# Fitting a nanobody to a Rieske domain protein

Exposed leucines offer a binder greasy surface to bury, but when they sit among acidic side chains and open loop backbone, covering them can also strip water from polar groups. That is the chemical problem at this site on a Rieske domain-containing protein from Porphyromonas sp. COT-239 OH1446. All structures and binding effects here are computed predictions, with no experimental measurements behind them.

The target sequence, possibly one domain of the protein: MPVHYELHLADPRFRPLSTPGGVVLITQAETSIDALGLGGLIVVRSPLEADRFFAYDLACPLERSREHRLHLDELEAVCETCHSHFDLLSGHGAPLSGPAESPLGRYRALYDRDRGVVSIRP

The starting binder, a 123-residue nanobody: QVQLVESGGGLVQAGGSLRLSCTASGRTNSIFLSAWFRQAPGKERDRVSAIFVRAGGPWYHDSVKGRFTISRDNAKNTVYLQMNSLKPEDTAVYYCAALGLVPNSGGKLTWYWGQGTQVTVSS

Numbering runs sequentially along each chain, without an antibody numbering scheme. At the start, the binder's Leu33, Arg47, Phe52 and Trp59 gather around target Leu48, while its Phe32 and Leu109 meet target Leu75. Binder Arg54 forms a salt bridge with target Glu76. Each mutant is built on and compared with the template, the best design so far.

## Glycine 107 to threonine

Changing glycine 107 to threonine in CDR3 is predicted to strengthen binding. Both residues only graze target Leu75, so the contacts offer no explanation, though threonine may restrict a flexible loop. Thr107 enters the template.

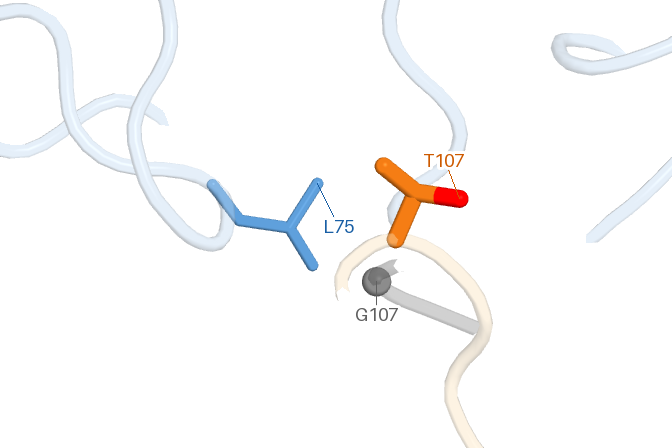
Glycine 107 to threonine near target Leu75, with the old side chain in gray, the new one in orange and target residues in blue. The close-ups each come from a single predicted structure, whose polar contacts are dashed; only those that persist from model to model count as bonds in the text.

## Glycine 57 to valine and glycine 106 to serine

Together, glycine 57 to valine in CDR2 and glycine 106 to serine in CDR3 are predicted to strengthen binding. Gly57 has no stable contact, whereas valine rests against target Ser90 and His92. Ser106, like the glycine, only brushes target Glu74 and Leu75. Binder Phe32 also gains contact with target Glu74, and binder Ala50 with target Leu48. Valine's new packing is a plausible cause, but the credit belongs to the pair, and both are kept.

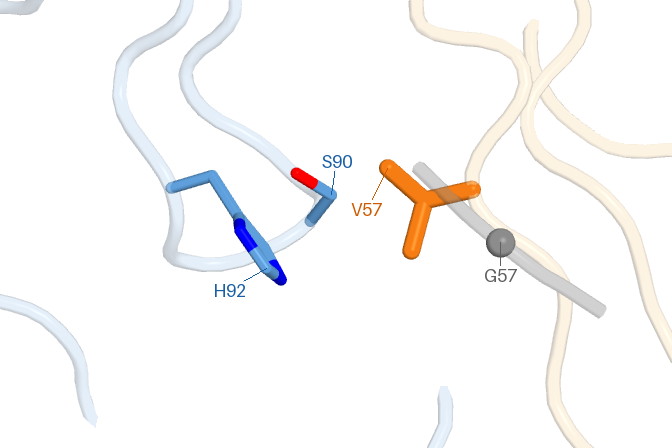
Glycine 57 to valine, with target Ser90 and His92.

## Phenylalanine 52 to arginine and serine 106 to arginine

Combining phenylalanine 52 to arginine in CDR2 with serine 106 to arginine is predicted to weaken binding greatly. The phenylalanine lies against target Pro47, Leu48, Leu89 and Ser90. Arginine keeps only Leu89 of these, instead forming salt bridges with Glu76 and Asp87 and a hydrogen bond to the Glu74 backbone. Arg106 finds no lasting partner, and the binder shifts on the target.

Salt bridges must repay the cost of removing water from their charges, and these may be a poor exchange for a buried ring. The two effects cannot be separated, and neither substitution is kept.

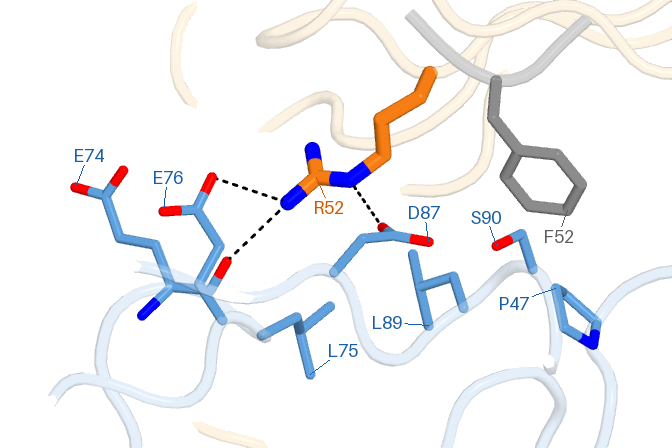
Phenylalanine 52 to arginine, with target residues including Pro47, Glu74, Glu76, Asp87 and Leu89.

## Arginine 54 to alanine and leucine 99 to tyrosine

A large loss of binding is predicted for arginine 54 to alanine in CDR2 together with leucine 99 to tyrosine in CDR3. Alanine still touches target Leu96 but gives up the salt bridge to Glu76. Where Leu99 only skims target Pro47, tyrosine packs against Pro47 and Pro20 and hydrogen bonds to the Pro20 backbone. Binder Leu101 also loses target Glu74. The missing salt bridge is a likely culprit, although the tyrosine could contribute. The template stands.

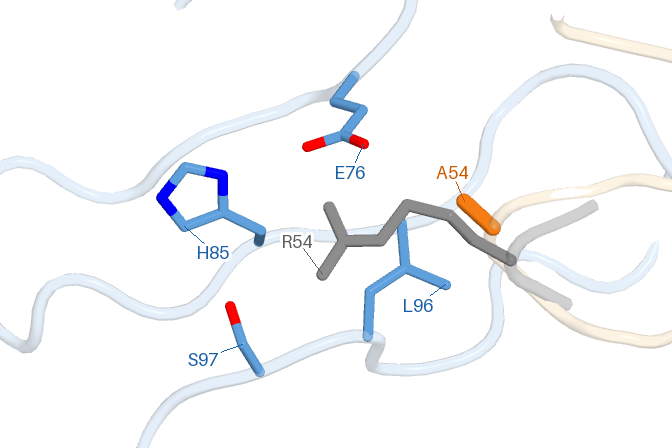
Arginine 54 to alanine, with target Glu76, His85, Leu96 and Ser97.

## Leucine 109 to methionine

Leucine 109 to methionine, in CDR3, is predicted to weaken binding. Methionine retains leucine's contact with target Leu75 and also reaches Gly21, so no lost contact accounts for the result. Its more flexible chain may cost more to hold in place. Leu109 stays.

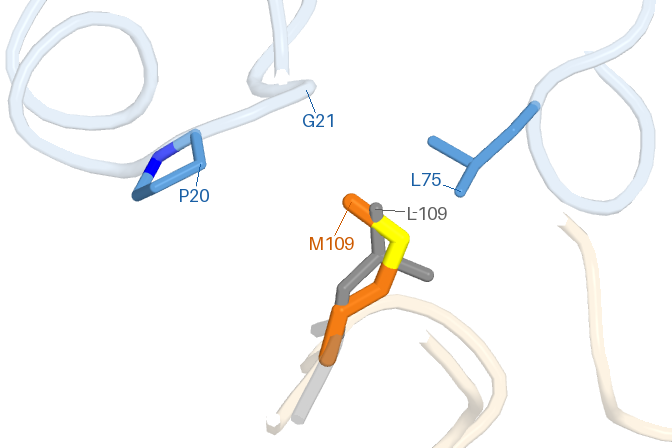
Leucine 109 to methionine, with target Pro20, Gly21 and Leu75.

## Phenylalanine 32 to threonine

Predicted binding weakens with phenylalanine 32 to threonine in CDR1. The ring spans target Glu74, Leu75 and Leu89, while threonine manages only a glancing contact with Leu89. A short, branched side chain seems unable to cover this patch, and the substitution is dropped.

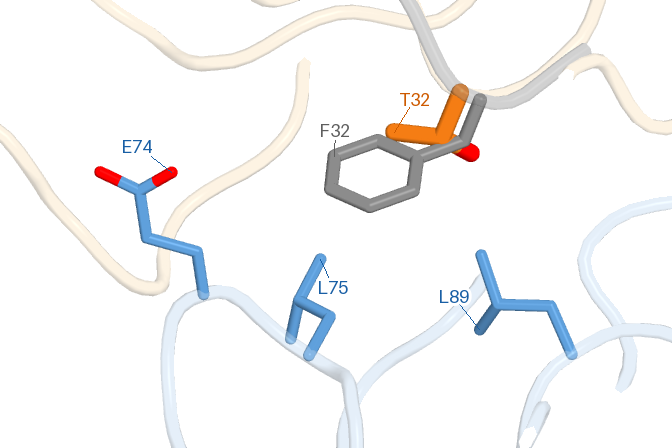
Phenylalanine 32 to threonine, with target Glu74, Leu75 and Leu89.

## Tryptophan 59 to proline

The CDR2 substitution tryptophan 59 to proline is predicted to weaken binding. Tryptophan lies against target Leu48, and proline makes no consistent contact. Neighboring binder Pro58 picks up Leu48, but binder Val57 loses target Ser90 and His92. Proline probably both removes a broad nonpolar face and disturbs the local backbone. The template keeps Trp59.

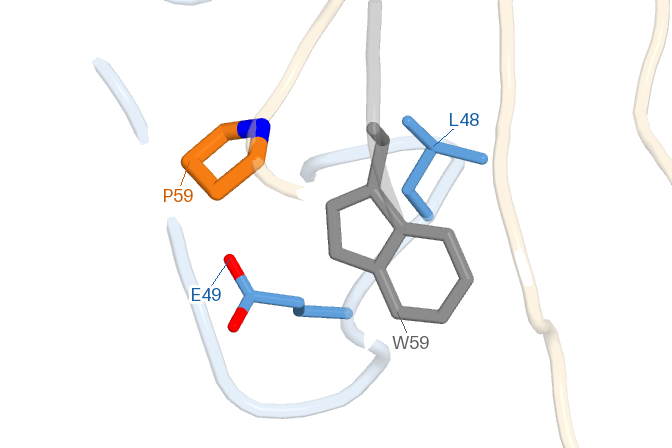
Tryptophan 59 to proline, with target Leu48 and Glu49.

## Leucine 109 to glutamate

With leucine 109 to glutamate, binding is predicted to weaken sharply. Glutamate still meets target Leu75 and adds a hydrogen bond to the backbone of target Gly22, while binder Phe52 loses target Pro47 and binder Val57 loses target Ser90. One hydrogen bond probably cannot pay for placing a carboxylate against a leucine on an already acidic surface. Leu109 is retained.

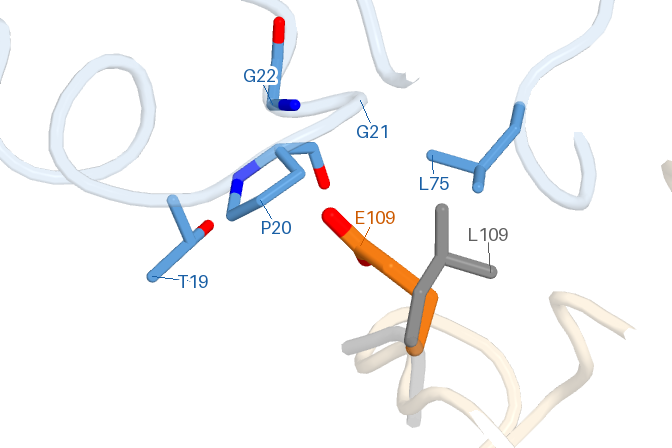
Leucine 109 to glutamate, with target Thr19, Pro20, Gly21, Gly22 and Leu75.

## Phenylalanine 32 to tyrosine

Phenylalanine 32 to tyrosine is predicted to strengthen binding. The ring still covers target Leu75 and Leu89, and the residue now hydrogen bonds to Glu74 and the Leu75 backbone. Tyrosine appears to suit this mixed surface because it adds a polar partner without sacrificing the nonpolar packing that threonine loses. This mutant becomes the template.

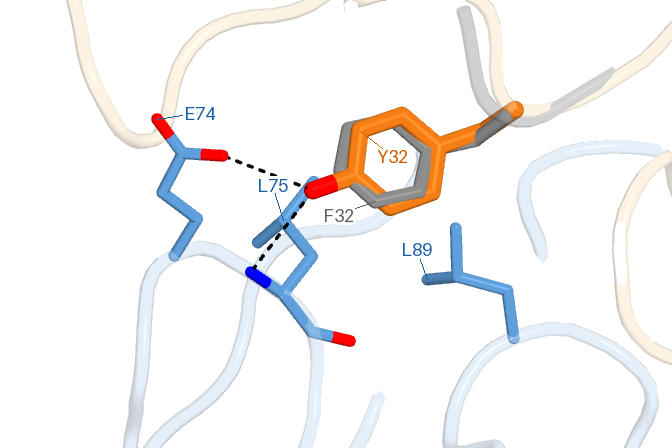
Phenylalanine 32 to tyrosine, with target Glu74, Leu75 and Leu89.

## Valine 57 to proline

Weaker binding is predicted for valine 57 to proline. Valine sits against target Ser90 and His92, whereas proline only grazes His92. The two are similar in size, so shape or backbone geometry probably makes the difference. This supports a role for valine in the earlier paired gain, and it stays.

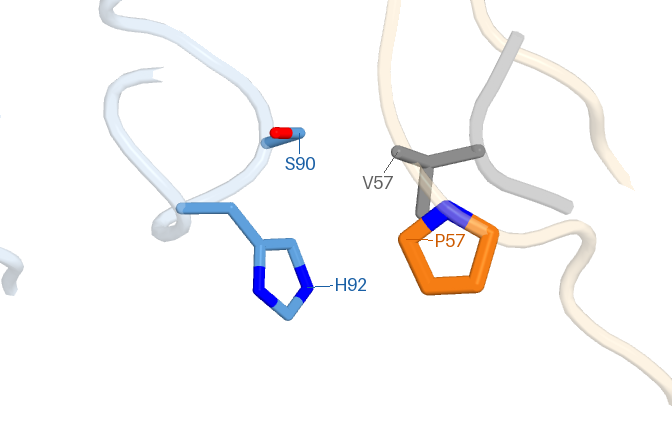
Valine 57 to proline, with target Ser90 and His92.

## Lysine 108 to glutamate

Changing lysine 108 to glutamate in CDR3 is predicted to weaken binding. Neither side chain holds a contact with the target, although binder Tyr32 loses its hydrogen bond to the backbone of target Leu75. The charge reversal may act at a distance, through repulsion from the acidic site or a change in the loop. Lys108 remains.

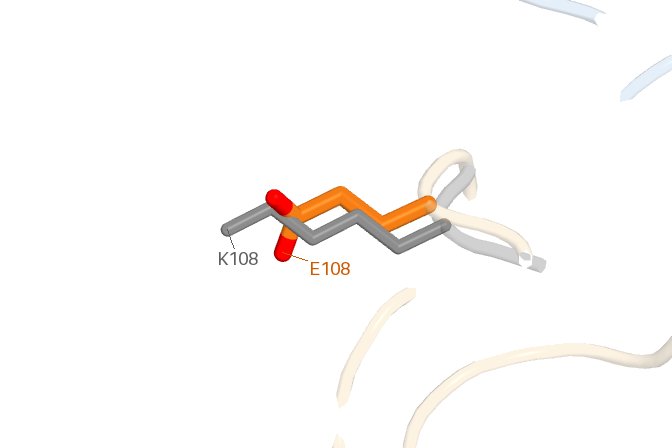
Lysine 108 to glutamate, with no target residue near enough to draw.

## Alanine 55 to methionine

In CDR2, alanine 55 to methionine is predicted to weaken binding. Alanine touches only target Asp87, and methionine extends to His92, Ala94 and Leu96 as well, while binder Val57 loses target Ser90. The added contacts may not repay the cost of ordering a long, flexible side chain. The template keeps alanine.

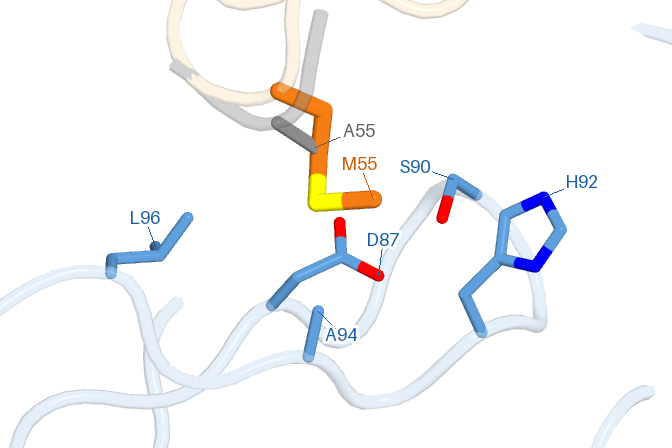
Alanine 55 to methionine, with target Asp87, Ser90, His92, Ala94 and Leu96.

## Leucine 33 to valine

Shortening leucine 33 to valine in CDR1 is predicted to strengthen binding. Leucine presses against target Leu48, which valine scarcely reaches. Binder Trp111 now packs against Leu48, while binder Ala50 loses it. The smaller residue may let the tryptophan settle against the target, so that the group fits better as a whole. Val33 is carried forward.

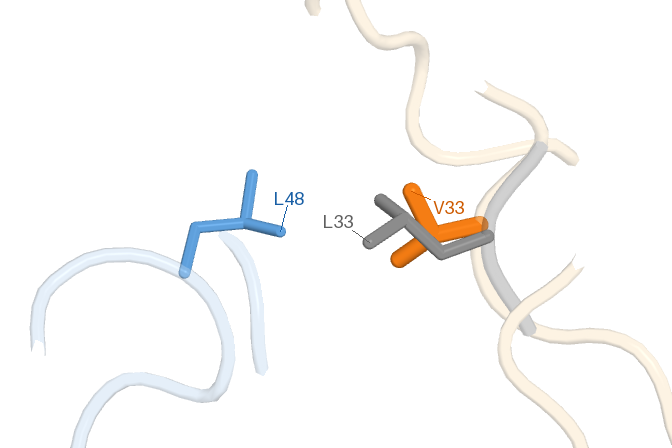
Leucine 33 to valine, with target Leu48.

## Threonine 107 to isoleucine and tryptophan 111 to tyrosine

The CDR3 pair threonine 107 to isoleucine and tryptophan 111 to tyrosine leaves predicted binding about the same. Isoleucine, like threonine, only brushes target Leu75. Tyrosine largely gives up tryptophan's contact with target Leu48, and binder Ala50 regains it. Both substitutions may be tolerated, or their effects may cancel. Neither is adopted.

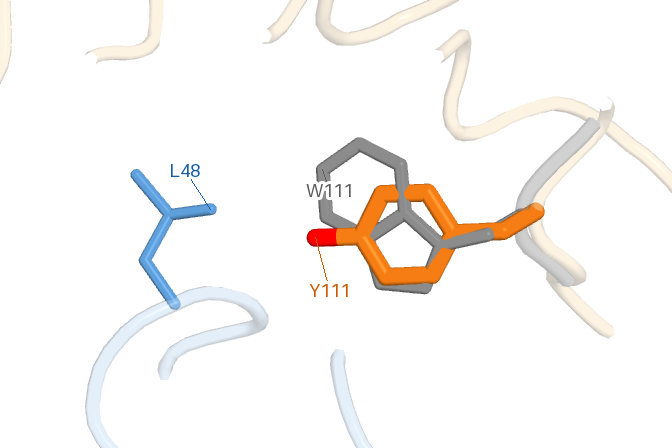
Tryptophan 111 to tyrosine, with target Leu48.

## Tyrosine 32 to isoleucine

Tyrosine 32 to isoleucine is predicted to weaken binding. The packing against target Leu75 and the hydrogen bond to its backbone both disappear, leaving a faint touch on Leu89. Binder Ser106 and Thr107 gain contacts with target Glu74 and Leu75, respectively, apparently without making up the loss. Alongside the threonine mutant, this suggests that the position needs an aromatic ring's reach, and that hydrophobicity alone is insufficient. Tyr32 stays.

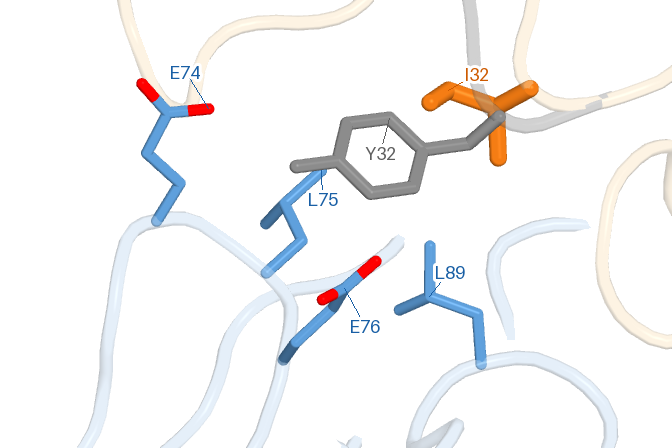
Tyrosine 32 to isoleucine, with target Glu74, Leu75, Glu76 and Leu89.

## Alanine 55 to isoleucine

Predicted binding is essentially unchanged by alanine 55 to isoleucine. Both residues touch target Asp87. Binder Arg54 loses target Leu96 and binder Val57 loses target Ser90, while binder Ser106 gains target Glu74. Because Ser90 is lost here too, that loss alone is unlikely to explain the methionine result. Some bulk seems tolerated but unrewarded, and alanine remains.

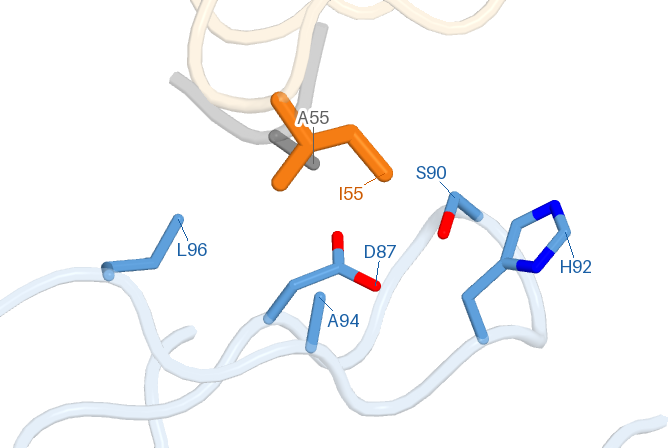
Alanine 55 to isoleucine, with target Asp87, Ser90, His92, Ala94 and Leu96.

## The resulting design

The best design overall is the template established by leucine 33 to valine. It also carries phenylalanine 32 to tyrosine, glycine 57 to valine, glycine 106 to serine and glycine 107 to threonine. It is predicted to bind much more strongly than the starting nanobody, and its interface is modelled with confidence.

Its sequence: QVQLVESGGGLVQAGGSLRLSCTASGRTNSIYVSAWFRQAPGKERDRVSAIFVRAGVPWYHDSVKGRFTISRDNAKNTVYLQMNSLKPEDTAVYYCAALGLVPNSSTKLTWYWGQGTQVTVSS

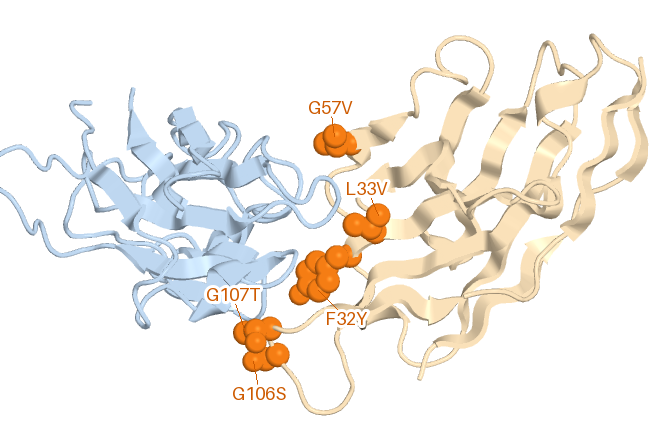
The whole final complex, with the target in pale blue, the binder in pale orange and side chains that differ from the start as orange spheres.

## What this target wants from a binder

The predictions favor well-fitted cover for the target's exposed leucines. Target Leu48 is surrounded by binder Phe52, Trp59, Trp111 and Arg47, which also hydrogen bonds to its backbone, and valine is preferred to leucine beside them at binder position 33. Target Leu75 and Leu89 favor an aromatic ring at binder position 32, with tyrosine the best tried. Its hydrogen bond to the Leu75 backbone persists in the final model, while the one to Glu74 does not. Binder Leu109 adds nonpolar cover for Leu75.

Around this core, the predictions favor keeping binder Arg54 opposite target Glu76 and Val57 against target Ser90 and His92. Alanine suffices at binder position 55, and threonine is preferred to glycine at 107.

They disfavor short, branched residues at binder position 32, proline at 57 or 59, methionine at 55 or 109, and glutamate at 108 or 109. The double mutants that remove Phe52 or Arg54 are also predicted to bind far more weakly, despite their new polar contacts. At this site, an added contact appears most useful when the existing packing and salt bridge survive alongside it.